Scientist: Which surface of the target does this minibinder cover?

Colleague: It lies across the strands of a DUF2007 domain-containing protein from Bacteroidota, reaching the N-terminus and a loop bearing a phenylalanine. All structures and outcomes here are computed predictions, with no assay behind them.

Scientist: The target sequence is: MKDKLVNLVTYRYNHRAEILKDKLEEESIECFVTNASAFGQVIGFRVMVFEKDLEEAMKVYKHIQSLYEDHSTDVLEGPEEEEE

The starting binder is: SLEEARLMARLKAMHAELEKIFEEGEIWLIEYLMQQMMAGKMSVDKAKKMVDREFDSPERIRLTFEFLDLYQQYVDAVRANN

Predicted complex (target, then binder):
């Protein structure tokens, strides 16, 4: 791919994915929300961004998570941890 | 319907072949486009334009177009039976 698509976060609930998506779009960050399976049961709601936007998207994600700290169980799959 | 079942079987087989060849990000984009097409939020032509924009292999673009055309037939069959 010309720009690598990466998973930012997978939420348990659609409304959480839509909140993050709306905020990313406000910051002019292209993003995509899918059900976590092409042919099977929906297991979660994957929020994806292009790798080139990941640093900025992570700032938005961390801000949103700070507002929902009491709801940490809403995250099924967090972003890859970046150390450095 | 029998048509729906036959199209689904062909789609699953082709998708499994794509998963063996394509990068994870390519598969995720294809899955997103499938979801948008089934929801009526995206035409197959718009989905193809996105693939052409994002993929850098002419052969992978061609294979993906074939897959998306078949998926549109499945979408049409599902809607005809609803």
């Amino acid at each position: 791919m010309k720009d690598k698509l990466v998973n930012l976060v997978t939420y348990r609930y659609n409304h959480r994915a839509e909140i993050l998506k709306d905020k990313l779009e406000e910051e002019s960050i292209e993003c995509f929300v899918t059900n976590a399976s092409a042919f099977g049961q929906v297991i979660g709601f994957r929020v994806m961004v292009f790798e080139k936007d990941l640093e900025e998207a992570m700032k938005v994600y961390k801000h949103i998570q700070s507002l929902y700290e009491d709801h940490s169980t809403d995250v099924l799959e967090g972003p890859e941890e970046e150390e450095e | 319907s029998l048509e729906e079942a036959r199209l689904m079987a062909r789609l699953k087989a082709m998708h499994a072949e794509l998963e063996k060849i394509f990068e994870e990000g390519e598969i995720w984009l294809i899955e997103y486009l499938m979801q948008q097409m089934m929801a009526g939020k995206m035409s197959v032509d718009k989905a193809k334009k996105m693939v052409d924009r994002e993929f850098d292999s002419p052969e992978r673009i061609r294979l993906t177009f074939e897959f998306l055309d078949l998926y549109q037939q499945y979408v049409d069959a599902v809607r005809a039976n609803n």

What about a variant with tyrosine in place of binder His15 and glutamate in place of Trp28?

Colleague: His15 touches target Phe39, while Trp28 rests on target Leu5, Val6, Asn7 and Met48. Predicted affinity decreases sharply, and no reliable pose emerges. A charge on that largely nonpolar patch may be costly, but the mutations aren't separated.

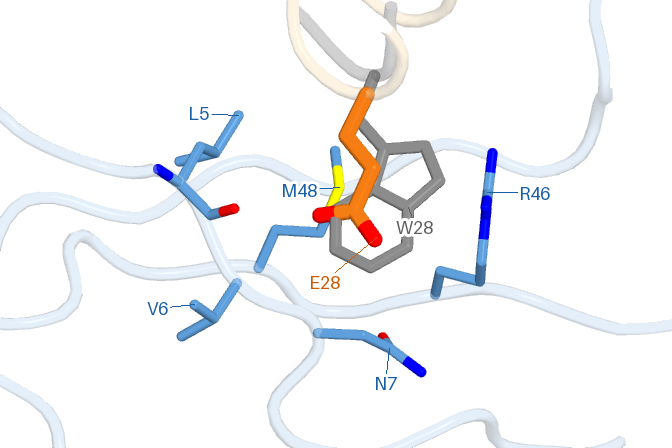
Glutamate in place of Trp28 near target Leu5, Val6, Asn7 and Met48, with the old side chain gray, the new one orange and target residues blue. Here and below, any dashes link polar atoms that lie close in one sampled model; the text follows the consensus of the predictions, so the two can differ.

Scientist: And phenylalanine in place of Arg53?

Colleague: The arginine forms a salt bridge with target Glu30, and its backbone hydrogen-bonds to target Lys2. Predicted binding is greatly reduced, with no trustworthy placement. Losing the charge pair is a likely cause, so the starting binder remains the working design.

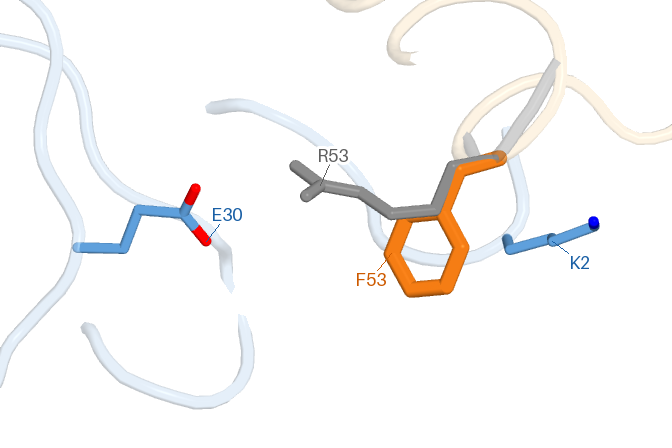
Phenylalanine in place of Arg53, overlaid on the earlier pose beside target Lys2 and Glu30.

Scientist: Asparagine in place of Gly25, with tryptophan in place of Phe55?

Colleague: Gly25 grazes target Met1 and Leu5, and Phe55 leans on Met1. Predicted affinity increases, making this the working design. Asn25 hydrogen-bonds to the Leu5 backbone, which glycine has no side chain to reach, and Trp55 keeps the Met1 contact. Either could contribute.

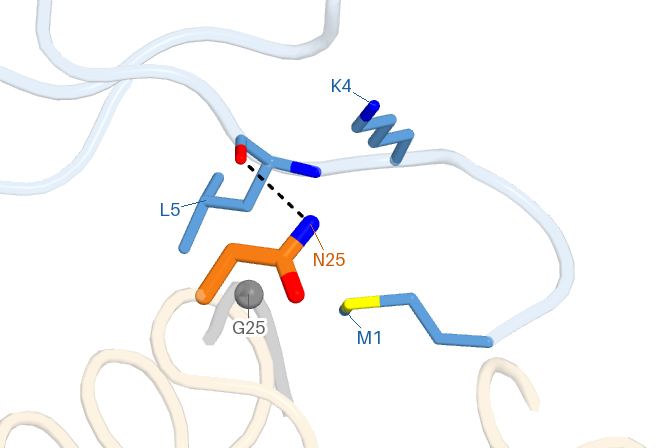
Asparagine in place of Gly25, near target Met1, Lys4 and Leu5.

Scientist: How about methionine in place of Trp28 and proline in place of Glu31?

Colleague: Trp28 now covers target Val6, Asn7, Arg46 and Met48, while Glu31 only brushes target Thr34 and Ala38. By the model, this variant is far less likely to bind, and its pose is uncertain. A smaller side chain and a proline might together unsettle the second helix.

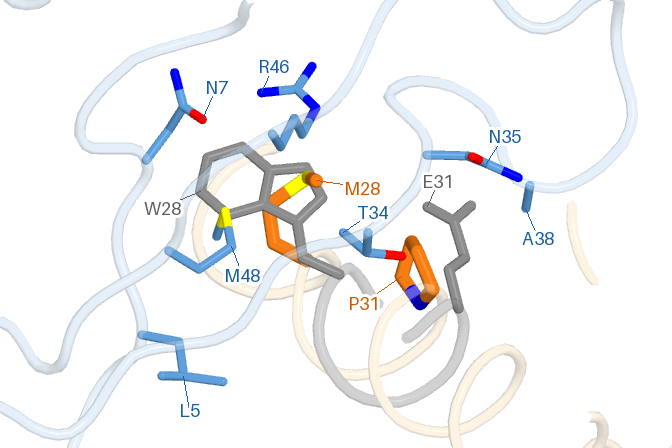
Methionine in place of Trp28 and proline in place of Glu31, near target Leu5, Asn7, Thr34 and Met48.

Scientist: Tyrosine in place of Gln35, plus asparagine in place of Glu54?

Colleague: Gln35 hydrogen-bonds to target Thr34 and Asn35. Glu54 bonds to the backbone of target Lys2 and Asp3 and touches Phe50, though it sits near Asp3's like charge. The pair is predicted to be harmful. Tyr35 lies against target Val33, Thr34 and Asn35 without hydrogen bonds, and Asn54 keeps only the Lys2 link. The lost polar contacts may explain it.

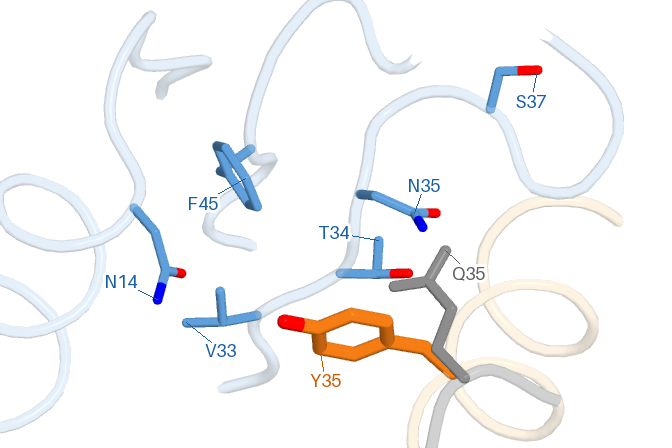
Tyrosine in place of Gln35, beside target Val33, Thr34 and Asn35.

Scientist: What does valine in place of Glu54 do alone?

Colleague: It replaces that same glutamate beside target Lys2, Asp3 and Phe50, and predicted binding is reduced. Valine hardly reaches them, and binder Glu26 lets go of target Met1. Binder Asp52 gains a salt bridge to Lys2, apparently too little compensation.

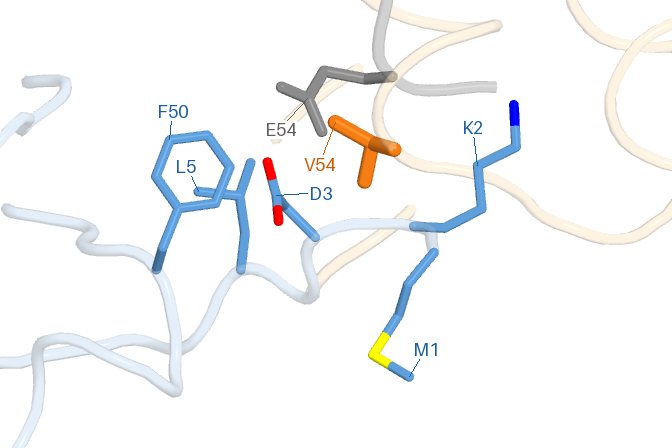
Valine in place of Glu54, near target Lys2, Asp3 and Phe50.

Scientist: And valine in place of Glu54 together with methionine in place of Trp55?

Colleague: Besides the glutamate's contacts, this involves Trp55, which rests on target Met1. Predicted affinity increases, and both mutations enter the working design. The Met55 backbone bonds to target Lys2, binder Arg53 pairs backbones with target Asp3, and the Asp52 salt bridge appears again. Since valine alone is unfavorable, methionine makes the difference here, perhaps by letting the loop settle against the target's N-terminus.

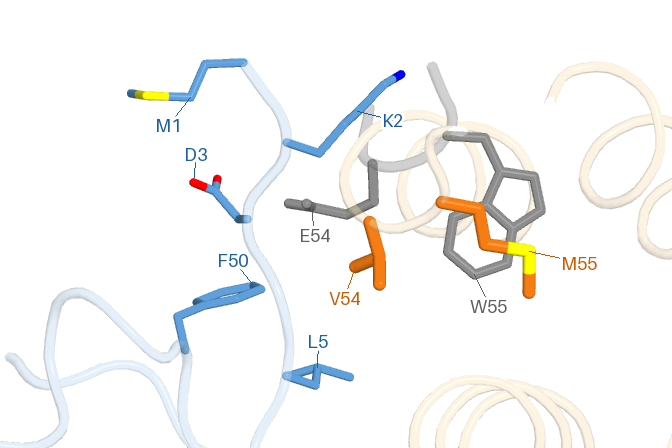
Valine in place of Glu54 and methionine in place of Trp55, near target Met1, Lys2 and Asp3.

Scientist: What about just tyrosine in place of His15?

Colleague: The histidine touches target Phe39. This mutation is predicted to be helpful and is kept. Tyr15 reaches both Ala38 and Phe39, so its larger ring probably covers that loop better. This also casts suspicion on Glu28 in the earlier pairing, although the background differs.

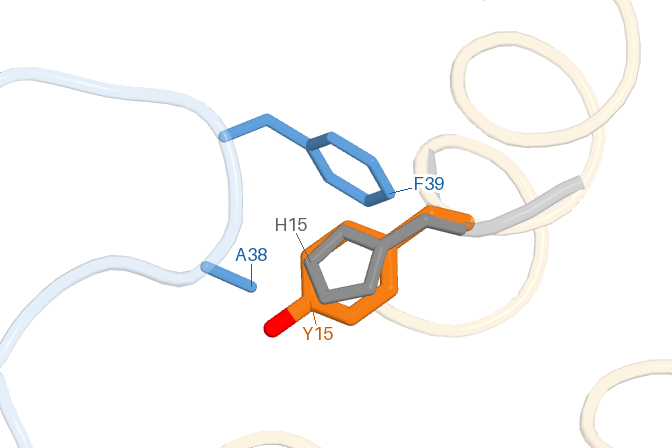
Tyrosine in place of His15, beside target Ala38 and Phe39.

Scientist: Methionine in place of Tyr15, and alanine in place of Asn25?

Colleague: Tyr15 contacts target Ala38 and Phe39, and Asn25 currently lies against target Lys4. Predicted binding is essentially unchanged, so the working design stands. Met15 still meets Phe39, while Ala25 skims target Leu5. Neither the ring nor the amide seems indispensable.

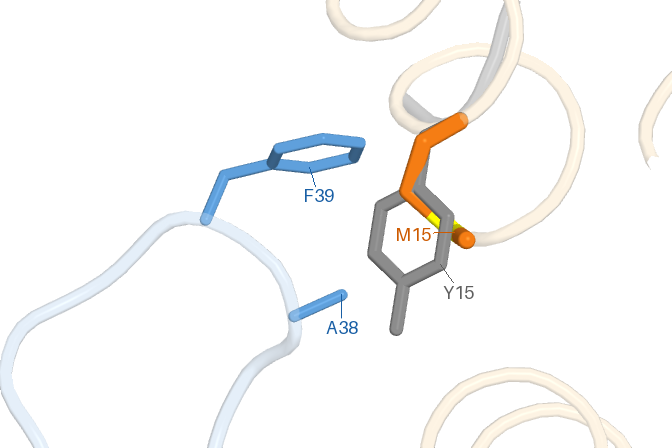
Methionine in place of Tyr15, beside target Ala38 and Phe39.

Scientist: Take methionine in place of Trp28 and proline in place of Glu31, adding glutamate in place of binder Lys46 and lysine in place of Arg60.

Colleague: Trp28 covers target Val6, Asn7, Arg46 and Met48, and Glu31 touches target Ser37. The other two make no lasting target contact. By the model, this variant is more likely to bind, and all four are carried forward. Met28 adds target Leu5 to the tryptophan's partners. Pro31 nestles against Ser37 and Ala38, with a backbone bond to target Thr34. Binder Glu46 and Lys60 stay off the interface.

The same methionine and proline were strongly unfavorable before, so context matters. The intervening mutations or the two extra ones could be responsible.

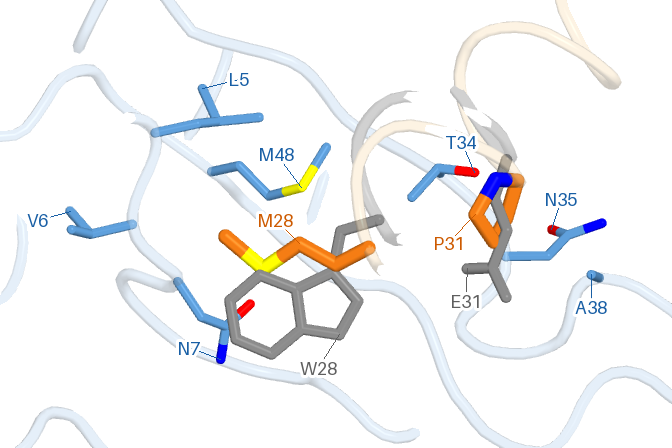
Methionine in place of Trp28 and proline in place of Glu31, near target Leu5, Thr34, Ala38 and Met48.

Scientist: Alanine in place of Glu24, with proline in place of Asp56?

Colleague: Glu24 pairs with target Arg46 but sits close to target Glu77, and Asp56 touches target Lys2. Predicted binding is improved, giving a new working design. Ala24 makes no persistent contact, and Pro56 only grazes Lys2. Relieved repulsion or a stiffer loop might outweigh the lost salt bridge.

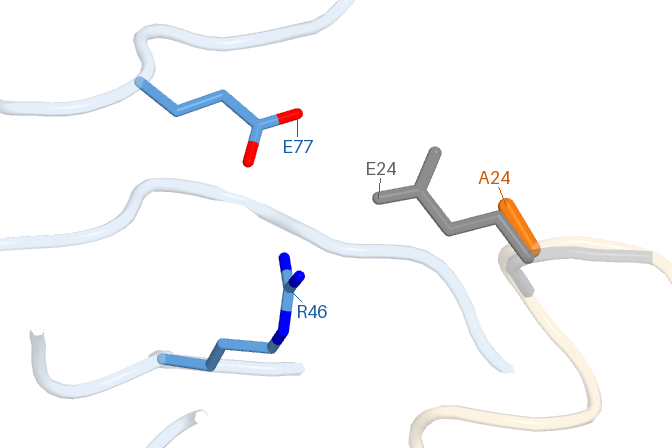
Alanine in place of Glu24, near target Arg46 and Glu77.

Scientist: Isoleucine in place of Lys12?

Colleague: Lys12 lies against target Phe39. The mutation is predicted to be harmless but brings no clear gain, and it isn't kept. Isoleucine touches the same ring, suggesting that lysine's hydrocarbon stem already does the job.

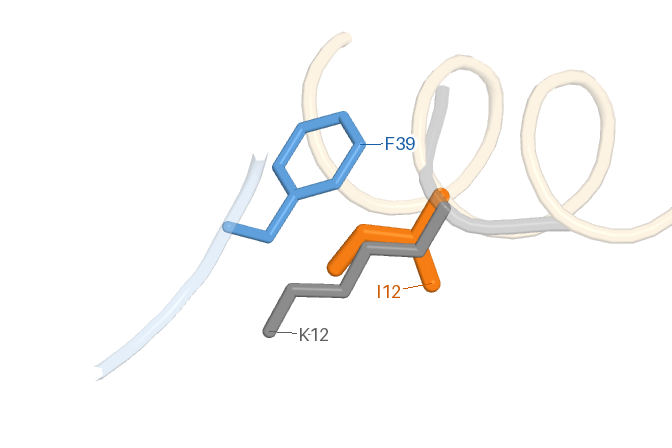
Isoleucine in place of Lys12, beside target Phe39.

Scientist: Valine in place of Asp52, and aspartate in place of Pro56?

Colleague: Asp52 holds target Lys2 through a salt bridge and a backbone bond, while Pro56 brushes it. Predicted affinity decreases. Val52 keeps only the backbone bond, Asp56 touches Lys2, and binder Met55 loses its bond there. The missing charge pair or a looser loop could be the cause.

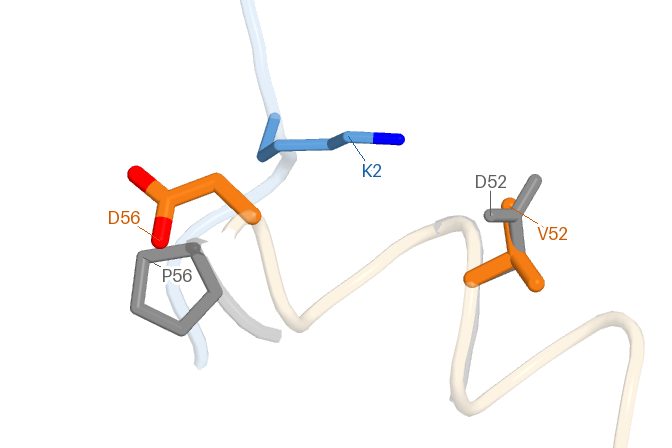
Valine in place of Asp52 and aspartate in place of Pro56, around target Lys2.

Scientist: Lysine in place of Phe67?

Colleague: Phe67, on the fourth helix, meets target Phe39. This is predicted to be very harmful. Lys67 makes no stable contact, and binder Met8, Leu11 and Lys12 all lose Phe39 too. The charge probably disrupts the nonpolar pocket around that ring.

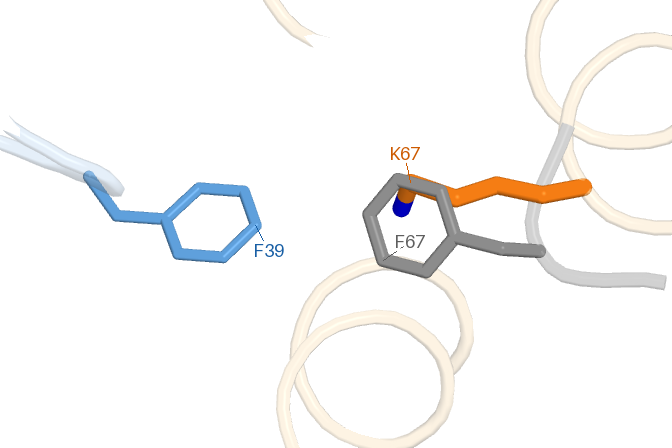
Lysine in place of Phe67, near target Phe39.

Scientist: Consider aspartate in place of Asn25, serine in place of Leu29, methionine in place of Arg53 and proline in place of Val54.

Colleague: Asn25 bonds to the backbone of target Leu5, and Leu29 rests on that residue. Arg53 forms salt bridges with target Asp3 and Glu30 and touches Phe50, while Val54 makes only glancing contacts. Predicted binding is drastically reduced, leaving no dependable pose. Blame can't be assigned, though losing Arg53 fits the earlier phenylalanine result.

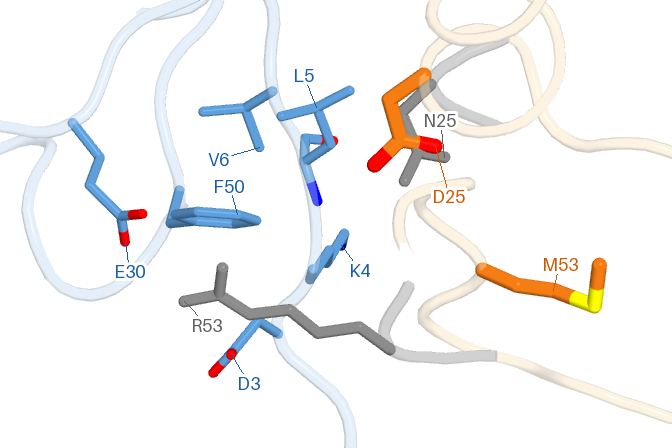
Methionine in place of Arg53 and aspartate in place of Asn25, overlaid on the earlier pose near target Asp3, Leu5, Glu30 and Phe50.

Scientist: Arginine in place of Pro31?

Colleague: Pro31 sits against target Ser37 and Ala38. The model makes this variant much less likely to bind. Arg31 touches target Ala36 instead, binder Met28 loses target Leu5 and Val6, and binder Leu11 loses Phe39. The long side chain may push the surfaces out of alignment.

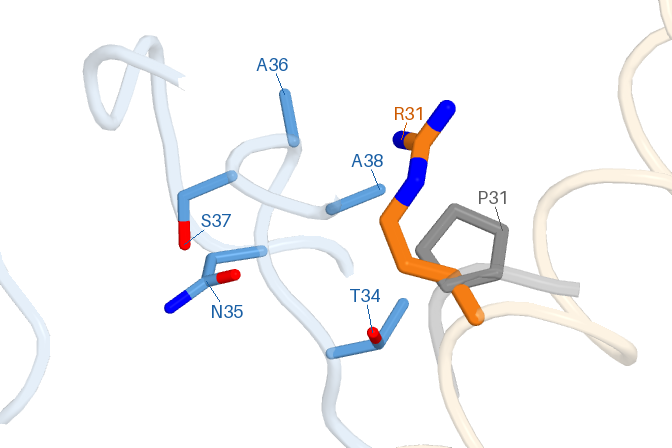
Arginine in place of Pro31, near target Ala36, Ser37 and Ala38.

Scientist: Which design comes out best overall?

Colleague: The working design that gained Ala24 and Pro56. Its predicted binding is greatly improved over the start, and its modelled interface is confident.

Its sequence is: SLEEARLMARLKAMYAELEKIFEANEIMLIPYLMQQMMAGKMSVDEAKKMVDRVMPSPEKIRLTFEFLDLYQQYVDAVRANN

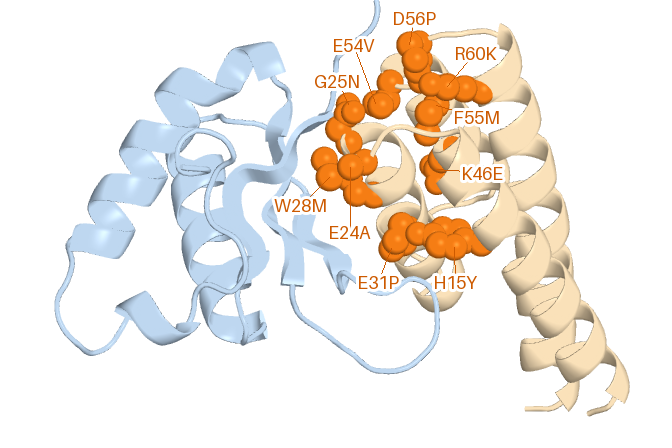
The final complex, with the target pale blue, the binder pale orange and side chains that differ from the start as orange spheres.

Scientist: So what does this target want from a binder?

Colleague: The predictions favor a nonpolar pocket for target Phe39, built from binder Met8, Leu11, Met34 and Phe67, with tyrosine or possibly methionine at 15 and a hydrocarbon stretch at 12. Across the strands, they favor hydrophobic residues at binder 28, 29 and 32 covering target Leu5, Phe32 and Met48, a compact proline at 31, and a hydrogen-bonding Gln35. Near the N-terminus, they favor binder Arg53 facing target Asp3 and Glu30, binder Asp52 facing Lys2, and backbone bonds from the adjoining loop.

They argue against lysine at 67, arginine at 31, losing Arg53 and probably a negative charge at 28. Val54, Met28 and Pro31 are favored only in certain combinations, so each needs judging alongside the rest of the binder.